# Reading an Interface: A Three-Helix Minibinder on a LytTR-Type Domain

The target is an HTH LytTR-type domain-containing protein; domains of this family typically bind DNA.

Target sequence: MRVEFEQNLAIEATDPLVVVQAAAKGLVVADVMAYLADYQAVYAGIIPVKTPDRLVMVKTAAIILADIQQDTLLLYTTNGTITTHETLRHLVQRLGDQAFVQVSKHGVLNLDHLESLEDSFSGNMTAILTDHVKTAVSRKYVKQLMRQLGL

The binder is a 90-residue minibinder built from three helices.

Starting binder sequence: QEQEEEEEEMDELERLMEEMMDEAYELLERGEINEETFYEVLRKYEERMREQFDDPELERMFYNFMIQMYHLLRYYLEEEGGDFFERFQQ

Structure prediction before any mutation:
């Protein structure tokens, strides 16, 4: 199997296109495509975050909850709370990790920090997270959260 | 013993990444960040990383952090109305 790099300036360097070429899509090609589909960056677990006065390094495993309040994004971490003006959507895209699950319009929690779920009235739930952090799980998002937990 | 050596090597990598991040932030704060100046920072720290470390997993971690820095800087430059994205596509 040959592997070659071809520069294409229309494709962003951080989102490469992989094209598998062969006479037919046989078992070898299918196996290679399955391997590529499961590709994950090892140690993509530290990201920079811009605070009002500096950049800080944040270990993604330490992130408990990301919660947007008006135009300020609060990152609750095991080492304290960080504030930034990056949008929730942009941060979640940069994280690229399936452990981060949206639970409301304003909140994304890290499944690795989920300790329990408690029922409330009207079909909402309360998520109990590490370090006594709590967040509401809106009715619209409860089904999605249960599916990610394998329930 | 072995766990302590791995932690020291990780700490050294994190310090190198922090130095790179701080240098890039200085350029951003001064309004001097662009494709050329950013790649000069990346090249400088890539060279230092390769001189200091001989471990494919540490190299991958370093490159992933560089990619994260790129996305973060691009976000803030585009929010300020810059054409940072277009310059990186050339």
């Amino acid at each position: 199997m040959r592997v070659e790099f071809e520069q294409n300036l229309a494709i962003e360097a951080t989102d490469p296109l992989v094209v598998v070429q062969a006479a037919a899509k046989g078992l070898v090609v299918a196996d290679v495509m399955a391997y590529l589909a499961d590709y994950q960056a090892v140690y993509a677990g530290i990201i920079p975050v811009k605070t009002p006065d500096r950049l800080v390094m944040v270990k993604t495993a330490a992130i408990i909850l990301a919660d947007i309040q008006q135009d300020t994004l609060l990152l609750y971490t095991t080492n304290g709370t960080i504030t930034t003006h990056e949008t929730l959507r942009h941060l979640v895209q940069r994280l690229g990790d399936q452990a981060f699950v949206q639970v409301s319009k304003h909140g994304v929690l890290n499944l690795d920090h989920l300790e329990s779920l408690e029922d409330s009235f009207s079909g909402n739930m309360t998520a109990i997270l590490t370090d006594h952090v709590k967040t509401a799980v809106s009715r619209k998002y409860v089904k999605q959260l249960m599916r990610q937990l394998g329930l | 013993q072995e766990q302590e050596e791995e932690e020291e090597e990780m700490d050294e990598l994190e310090r190198l990444m922090e130095e790179m991040m701080d240098e890039a932030y200085e350029l951003l704060e001064r309004g001097e960040i662009n494709e050329e100046t950013f790649y000069e920072v990346l090249r400088k720290y890539e060279e230092r990383m390769r001189e200091q470390f001989d471990d494919p997993e540490l190299e991958r971690m370093f490159y992933n952090f560089m990619i994260q820095m790129y996305h973060l800087l691009r976000y803030y430059l585009e929010e300020e109305g810059g054409d940072f994205f277009e310059r990186f596509q050339q």

Everything below, structures and outcomes alike, is computed, and nothing has been measured.

In the starting model, helices 1 and 3 of the binder lie against the target, while helix 2 makes no contact with it. From helix 1, Met21 meets target residues Pro48, Leu55, Val56 and Met57, and Glu14 forms a salt bridge with target Lys59. From helix 3, Phe65 covers Ile46, Ile47, Pro48 and Met57, while Gln68 and Leu72 reach Arg94 on a target helix. Tyr75 and Tyr76 sit near the target loop around Glu86.

Each round tests a few edits together on the parent sequence, the best design so far. Only a variant that is superior by the score replaces it.

## 1. Gln68Asn/Arg74Lys/Tyr75Val

What happens when three polar or aromatic side chains on helix 3 become Gln68Asn/Arg74Lys/Tyr75Val? The variant is superior by the score and becomes the parent sequence. Asn68 keeps every contact of Gln68, including hydrogen bonds to Arg94 and its backbone. Yet Lys74 loses the salt bridge with target Glu12, and Val75 loses Glu86, Thr87 and His90. Leu28 gains Lys50, but the contacts as a whole do not explain the gain.

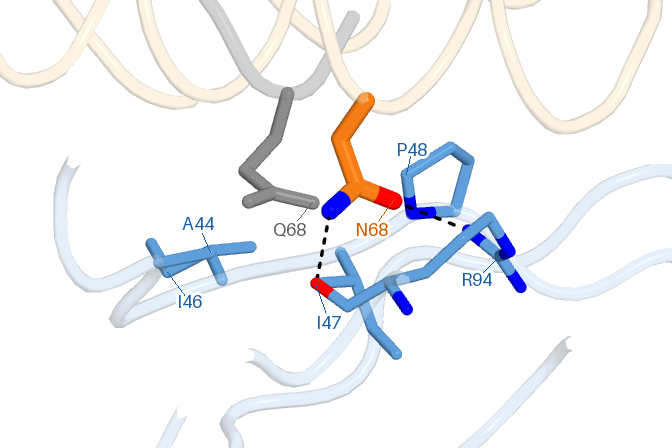
Close-up of Gln68Asn, with the old side chain gray, the new one orange, and target residues including Ile47, Pro48 and Arg94 blue. The close-ups each come from a single predicted structure, whose polar contacts are dashed; some don't hold up in repeat predictions, and the text doesn't count them.

## 2. Met21Leu/Tyr25Arg/Gln89Asn

Can helix 1 take Met21Leu/Tyr25Arg, with Gln89Asn in the tail? By the score, this variant is far inferior. Leu21 still meets Pro48 and Leu55 but loses Val56 and Met57. Arg25 keeps only Leu55, giving up Arg54 and Asp53, including a hydrogen bond to the Asp53 backbone. Residue 89 touches nothing before or after. The thinner contact along the strands is a plausible cause, though the edits cannot be separated.

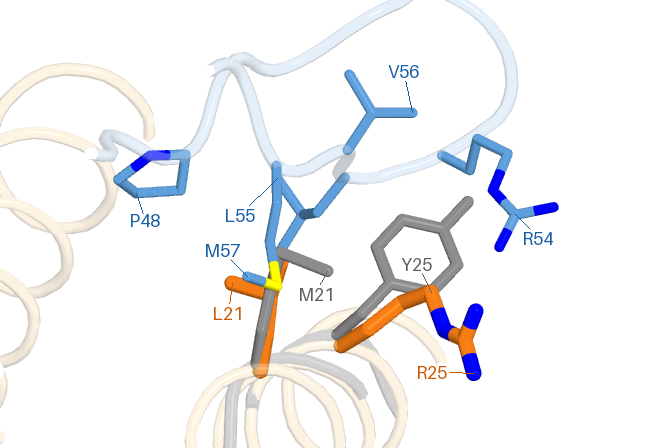
Close-up of Met21Leu and Tyr25Arg, with the old binder laid onto the new pose, near target Pro48, Arg54, Leu55, Val56 and Met57.

## 3. Leu28Tyr/Phe65Met/Glu86Asn

Would Leu28Tyr/Phe65Met/Glu86Asn suit the site, trading one aromatic ring away and adding another? The result is far inferior by the score, and the model finds no reliable placement for the variant, so its new contacts cannot be read. In the parent sequence, Phe65 covers Ile46, Ile47, Pro48 and Met57, Leu28 meets Lys50, and Glu86 is free of the target. Losing the broad ring at 65 may matter most, but that is an inference.

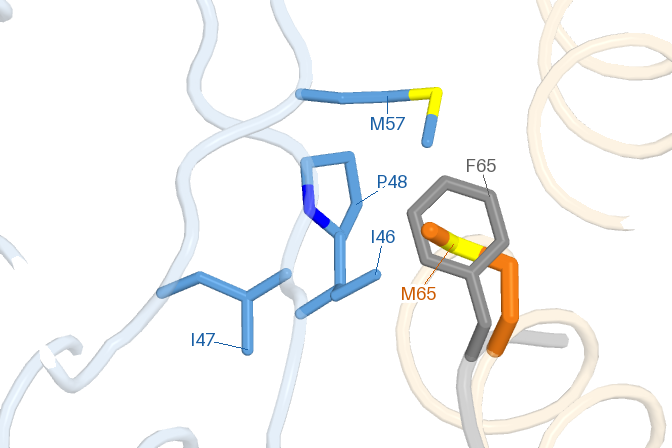
Close-up of Phe65Met, with the variant laid onto the earlier design's pose, near target Ile46, Ile47, Pro48 and Met57.

## 4. Asn64Ala/Val75Tyr/Tyr76Met

What if helix 3 takes Asn64Ala/Val75Tyr/Tyr76Met, which puts the original tyrosine back at 75? This one is superior by the score, and all three edits carry forward. Ala64 gives up a hydrogen bond to the Tyr43 backbone and rests on Val42 and Ala44 instead. Tyr75 regains Glu86, His90 and a hydrogen bond to the Thr87 backbone. Met76 lies along Lys50 and Leu55, where Tyr76 had only grazed Lys50. The whole pose shifts, and Tyr25 trades Asp53 and Arg54 for Lys50. The added contact at 75 and 76 probably helps, but no single edit can be credited.

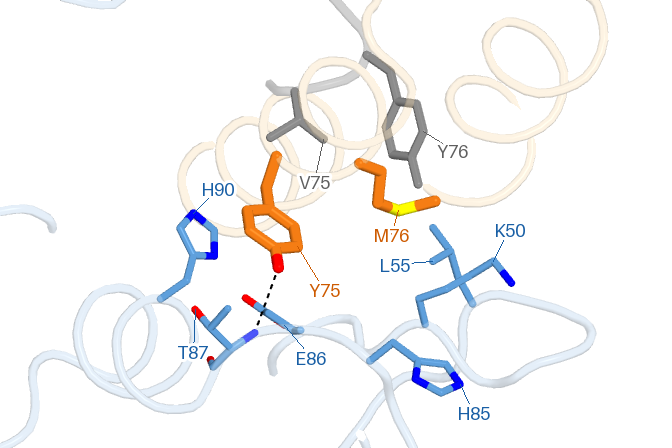
Close-up of Val75Tyr and Tyr76Met, with the old binder laid onto the new pose, near target Lys50, Leu55, Glu86, Thr87 and His90.

## 5. Leu42Phe/Met49Leu/Met69Leu

Can Leu42Phe/Met49Leu/Met69Leu matter when two of the three positions lie on helix 2, away from the target? Yes: the variant is superior by the score and becomes the parent sequence. Positions 42 and 49 touch no target residue before or after, and Leu69 rests on Pro48 just as Met69 did. The only new contact is Met17 with Ile46, so the interface explains little of the improvement.

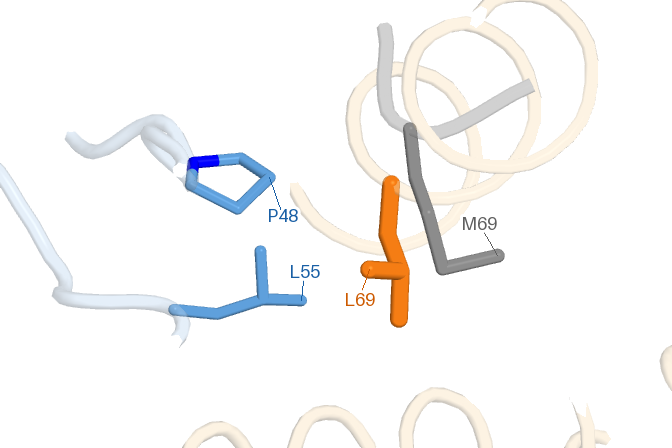
Close-up of Met69Leu near target Pro48 and Leu55.

## 6. Glu14Arg/Arg60Lys/Leu69Phe

How does the site respond to Glu14Arg/Arg60Lys/Leu69Phe, which reverses one charge and enlarges one nonpolar side chain? The variant is far inferior by the score. Arg14 loses Met57 and the salt bridge, and now sets a positive charge beside positive Lys59, a likely source of repulsion. Lys60 makes only slight contact with Val42. Phe69 adds Leu55 to Pro48, but Met17 loses Ile46, and Met21 loses Pro48 and Val56.

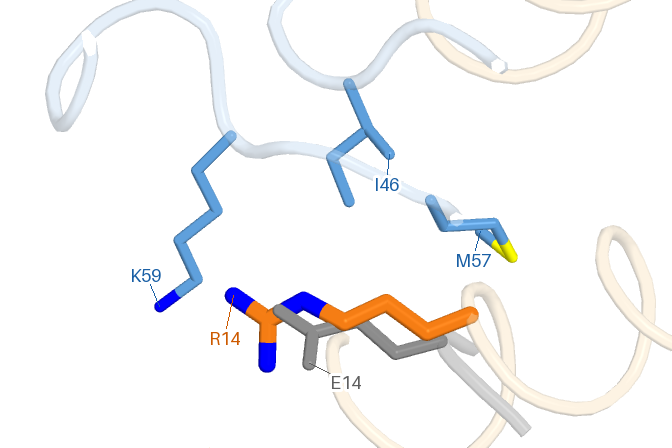
Close-up of Glu14Arg near target Ile46, Met57 and Lys59.

## 7. Glu18Lys/Arg60Tyr/Phe65Arg

Could Glu18Lys/Arg60Tyr/Phe65Arg work, with new positive charges on both contacting helices? By the score it is far inferior, and the variant has no dependable modelled placement. The parent sequence has Glu18 against Met57, Arg60 clear of the target, and Phe65 over Ile46, Ile47, Pro48 and Met57. A charged arginine is probably a poor substitute for phenylalanine on that nonpolar surface, though the other edits may contribute.

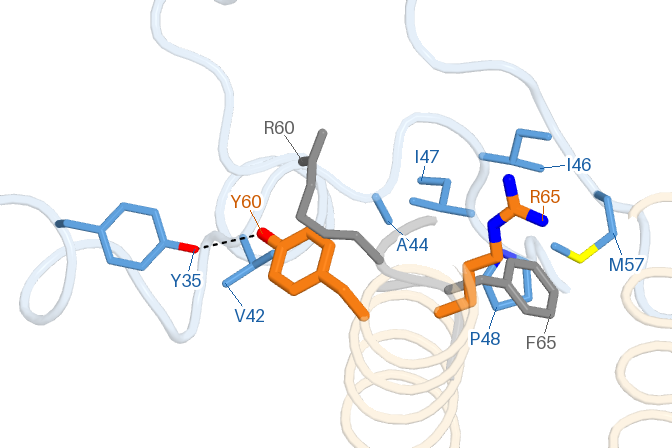
Close-up of Phe65Arg and Arg60Tyr, near target Val42, Ile46, Ile47, Pro48 and Met57.

## 8. Tyr25Phe/Leu69Ile/Leu73Met

Are small changes safer, such as Tyr25Phe/Leu69Ile/Leu73Met? Not here: the variant is far inferior by the score. Phe25 keeps Leu55 but loses Lys50, Ile69 only skims Pro48, and Met73 drops a faint contact with Leu55. Elsewhere, Glu14 loses Met57 and Met21 loses Val56. Similar side chains can still differ in shape and polarity, and the looser fit seen across both helices may be the cost.

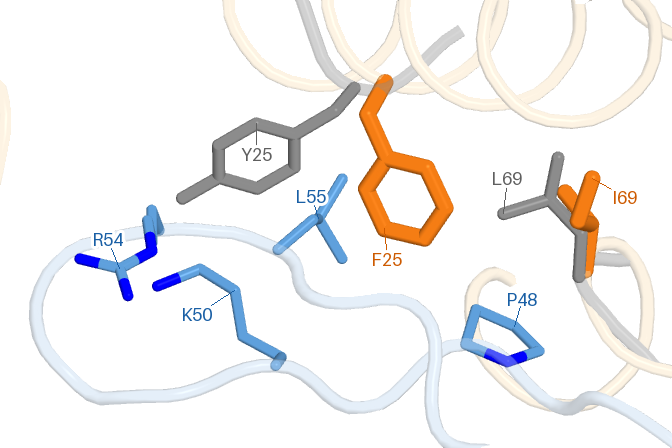
Close-up of Tyr25Phe and Leu69Ile near target Pro48, Lys50, Arg54 and Leu55.

## 9. Glu18Asp/Leu69Ile/Leu72Gln

What about Glu18Asp/Leu69Ile/Leu72Gln, which keeps one charge, reshapes one nonpolar side chain and makes another polar? The variant is far inferior by the score, again without a trustworthy placement to examine. In the parent sequence, Glu18 meets Met57, Leu69 meets Pro48, and Leu72 spans Pro48, Val49 and Arg94. Polar glutamine may suit the Pro48 and Val49 surface less well than leucine, but the trio hides each edit's share.

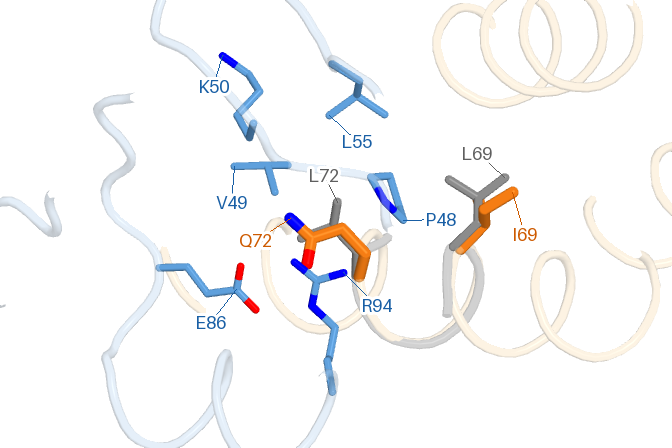
Close-up of Leu72Gln and Leu69Ile, with the variant laid onto the earlier design's pose, near target Pro48, Val49, Leu55 and Arg94.

## 10. Phe65Val/Met76Trp/Arg87His

Can a larger side chain at 76 offset a smaller one at 65, as in Phe65Val/Met76Trp/Arg87His? The score puts this variant far below the parent sequence: it is inferior by a large margin. Val65 merely brushes Ala44 and Ile46, losing Ile47, Pro48 and Met57, probably because it is too small to cover them. Trp76 keeps Lys50 but swaps Leu55 for His85, and His87 loses a faint contact with Leu9. Tyr25 gains Asp53, Arg54 and a hydrogen bond to the Pro52 backbone, while Glu14 loses Ile46 and Met57, and Met17 loses Ile46.

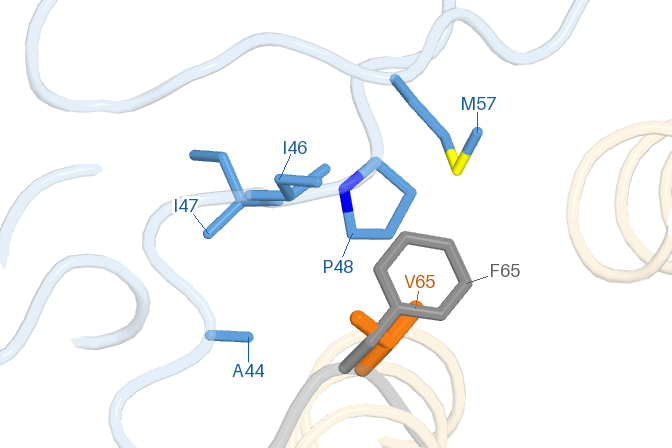
Close-up of Phe65Val near target Ala44, Ile46, Ile47, Pro48 and Met57.

## 11. Met17Leu/Leu72Lys/Tyr75Arg

Does Met17Leu/Leu72Lys/Tyr75Arg improve matters by bringing two positive charges to helix 3? It is far inferior by the score, and its position on the target is not reliably modelled. At stake are Met17's contacts with Ile46 and Met57, Leu72's with Pro48, Val49 and Arg94, and Tyr75's with Glu86, Thr87 and His90. Lysine at 72 would bring a positive charge towards Arg94, which may contribute to the loss.

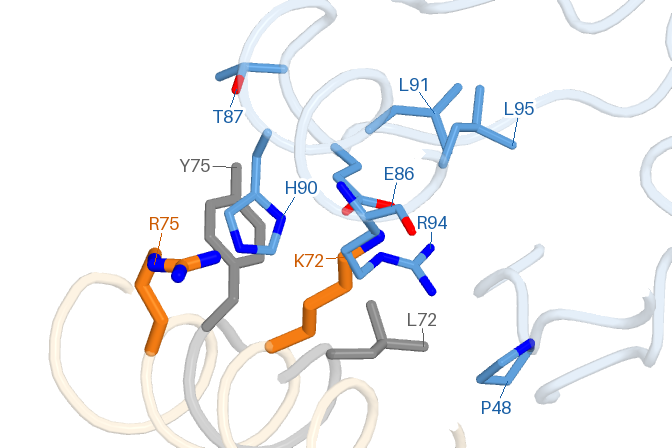
Close-up of Leu72Lys and Tyr75Arg, with the variant laid onto the earlier design's pose, near target Pro48, Glu86, Thr87, His90 and Arg94.

## 12. Arg60Lys/Leu72Glu/Met76Ile

If the target offers Arg94, is a negative charge the answer, as in Arg60Lys/Leu72Glu/Met76Ile? The variant is nevertheless far inferior by the score. Glu72 does gain a salt bridge with Arg94 and a hydrogen bond to His90, but it loses Val49 and sits near negative Glu86. Ile76 keeps Lys50 and loses Leu55, while Lys60 just reaches Val42. Tyr25 gains Arg54, Met17 loses Ile46, and Asn68 loses Pro48 and its hydrogen bond to the Arg94 backbone. The new polar contacts apparently do not repay these losses.

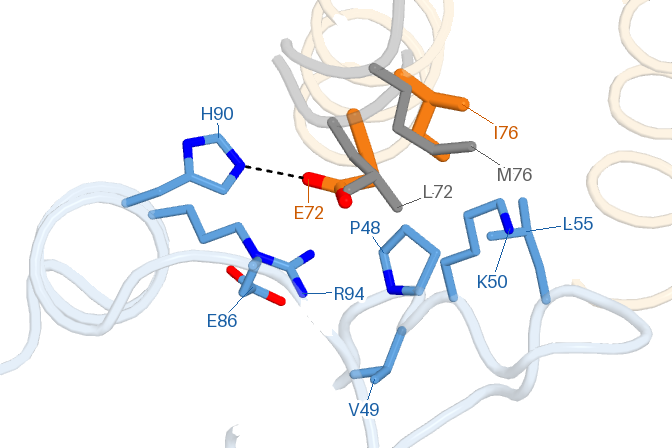
Close-up of Leu72Glu and Met76Ile near target Pro48, Val49, Leu55, Glu86, His90 and Arg94.

## 13. Glu14Arg/Tyr25Ile/Phe85Gln

Does arginine at 14 fare differently in new company, with Glu14Arg/Tyr25Ile/Phe85Gln? No, the variant is far inferior by the score. Arg14 holds Ile46 and Met57 this time, but the salt bridge is gone and its charge again faces Lys59, which likely disfavors it. Ile25 keeps Leu55 and loses Lys50, and Gln85 loses a slight contact with Glu12. Met17 loses Ile46, and Met21 loses Pro48 and Val56.

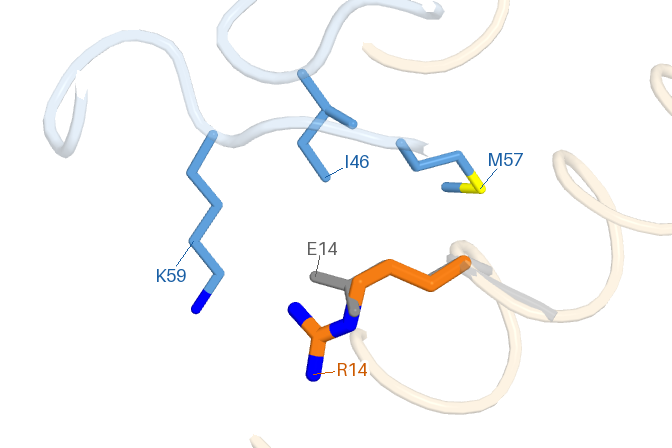
Close-up of Glu14Arg near target Ile46, Met57 and Lys59.

## 14. Glu14Asp/Ala64His/Leu72Ala

Is keeping the charge at 14 enough, when Glu14Asp comes with Ala64His/Leu72Ala? This variant, too, is far inferior by the score. Shorter Asp14 only grazes Ile46, Met57 and Lys59. His64 keeps Ala44 and adds Tyr43 and a hydrogen bond to the Val42 backbone, but Ala72 retains only Arg94. The pose shifts and Tyr70 loses Thr14. Reduced reach at 14 and 72 is a reasonable explanation, with the two effects inseparable.

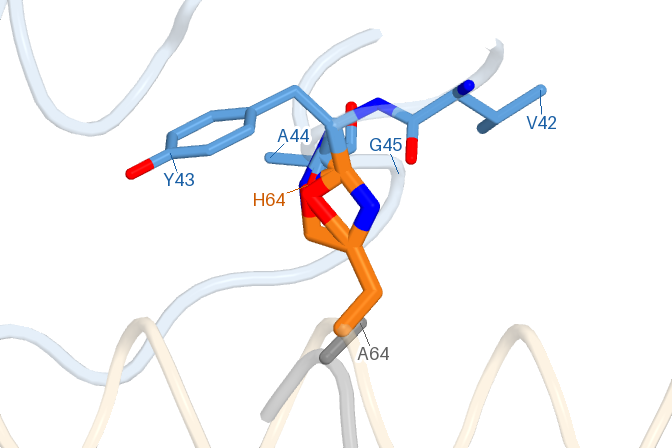
Close-up of Ala64His near target Val42, Tyr43 and Ala44.

## 15. Leu69Arg/Tyr70Lys/Arg87Gln

Can the middle of helix 3 carry charge, as in Leu69Arg/Tyr70Lys/Arg87Gln? By the score the variant is far inferior, and no placement can be trusted. The parent sequence sets Leu69 on Pro48 and Tyr70 on Thr14, while Arg87 lightly meets Leu9. Replacing nonpolar leucine with charged arginine beside proline is a likely problem, although Tyr70Lys could share the blame.

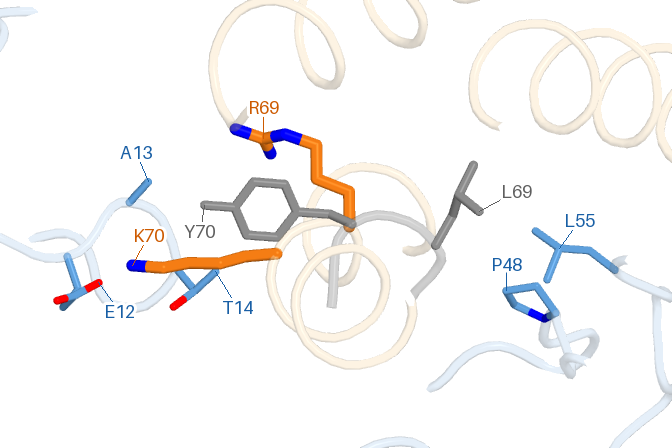
Close-up of Leu69Arg and Tyr70Lys, with the variant laid onto the earlier design's pose, near target Glu12, Thr14, Pro48 and Leu55.

## 16. Leu28Tyr/Ala64Asn/Leu77Val

What does Leu28Tyr/Ala64Asn/Leu77Val do, returning asparagine to 64? The variant is level with the parent sequence by the score, so nothing is carried forward. Asn64 exchanges Ala44 for a hydrogen bond to the Tyr43 backbone, Tyr28 slightly touches Lys50, and residue 77 stays clear of the target. Tyr25 gains Asp53 and Arg54, and Leu72 gains Leu55. These extra contacts bring no predicted advantage, and the model does not show why.

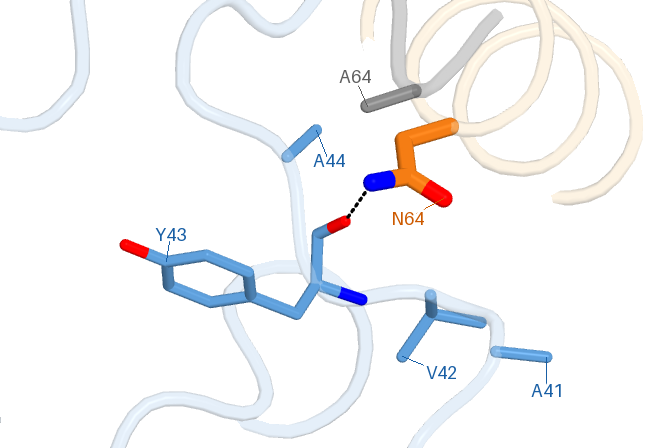
Close-up of Ala64Asn near target Val42, Tyr43 and Ala44.

## 17. Phe65Ser/Asn68Leu/Leu72Lys

How much can helix 3 change at once, with Phe65Ser/Asn68Leu/Leu72Lys? The variant is far inferior by the score, and its placement is unreliable. The parent sequence uses Phe65 on Ile46, Ile47, Pro48 and Met57, Asn68 for hydrogen bonds to Arg94 and its backbone, and Leu72 on Pro48 and Val49. Small, polar serine probably covers the nonpolar patch poorly, but all three edits alter working contacts.

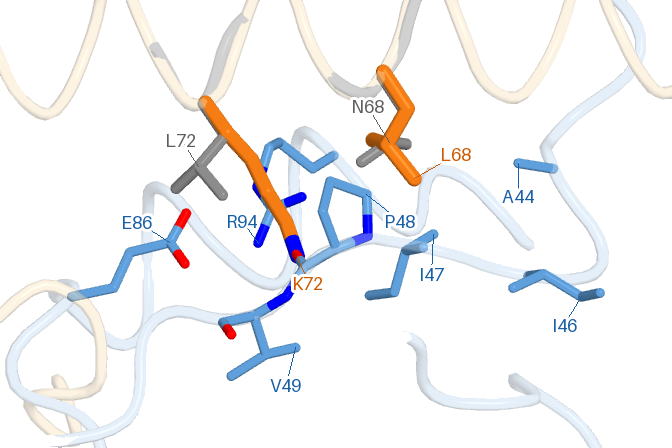
Close-up of Asn68Leu and Leu72Lys, with the variant laid onto the earlier design's pose, near target Ile47, Pro48, Val49, Glu86 and Arg94.

## The design that stands

The best design is the one formed in round 5, and it is far superior to the start by the score. It keeps the original Tyr75 and differs from the start at positions 42, 49, 64, 68, 69, 74 and 76.

Final binder sequence: QEQEEEEEEMDELERLMEEMMDEAYELLERGEINEETFYEVFRKYEERLREQFDDPELERMFYAFMINLYHLLKYMLEEEGGDFFERFQQ

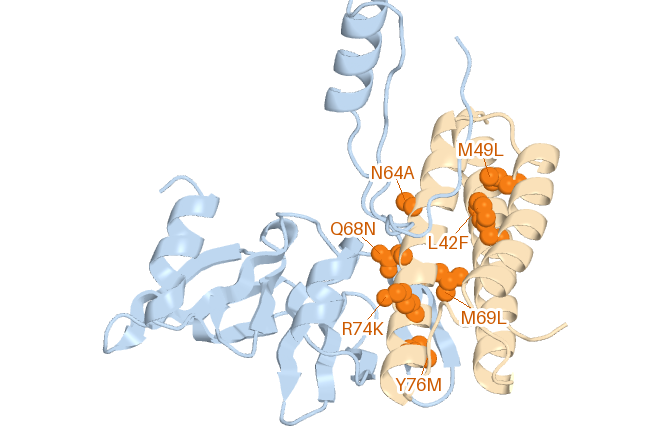
The whole final complex, with the target pale blue, the binder pale orange, and the side chains that differ from the start shown as orange spheres.

## What this target wants from a binder

The predictions favor a nonpolar core facing target residues Ile46 to Pro48 and Leu55 to Met57. Phe65 is its broadest contact: methionine, valine, serine and arginine all appear there in far inferior variants. Leucine looks best at 72, where glutamine, lysine, glutamate and alanine all accompany large losses, and at 69, where phenylalanine, isoleucine and arginine do. Met17 and Met21 support this core from helix 1.

Around it, the predictions favor particular polar and aromatic partners. Glutamate at 14 pairs with Lys59; arginine there invites repulsion, and aspartate reaches less well. Tyrosine suits 25 better than arginine, phenylalanine or isoleucine did in their combinations. Asn68 serves Arg94, and Met76 fits along Lys50 and Leu55. Position 64 seems tolerant of alanine or asparagine. Tyr75 makes useful-looking contacts, yet valine there also belonged to a superior variant, so its importance remains open.

What to avoid, then, is charge or lost bulk in the nonpolar core, and positive charge beside Lys59. Because every round combined edits, these are patterns rather than isolated effects. The gain in round 5 is also a reminder that the contacts do not explain everything.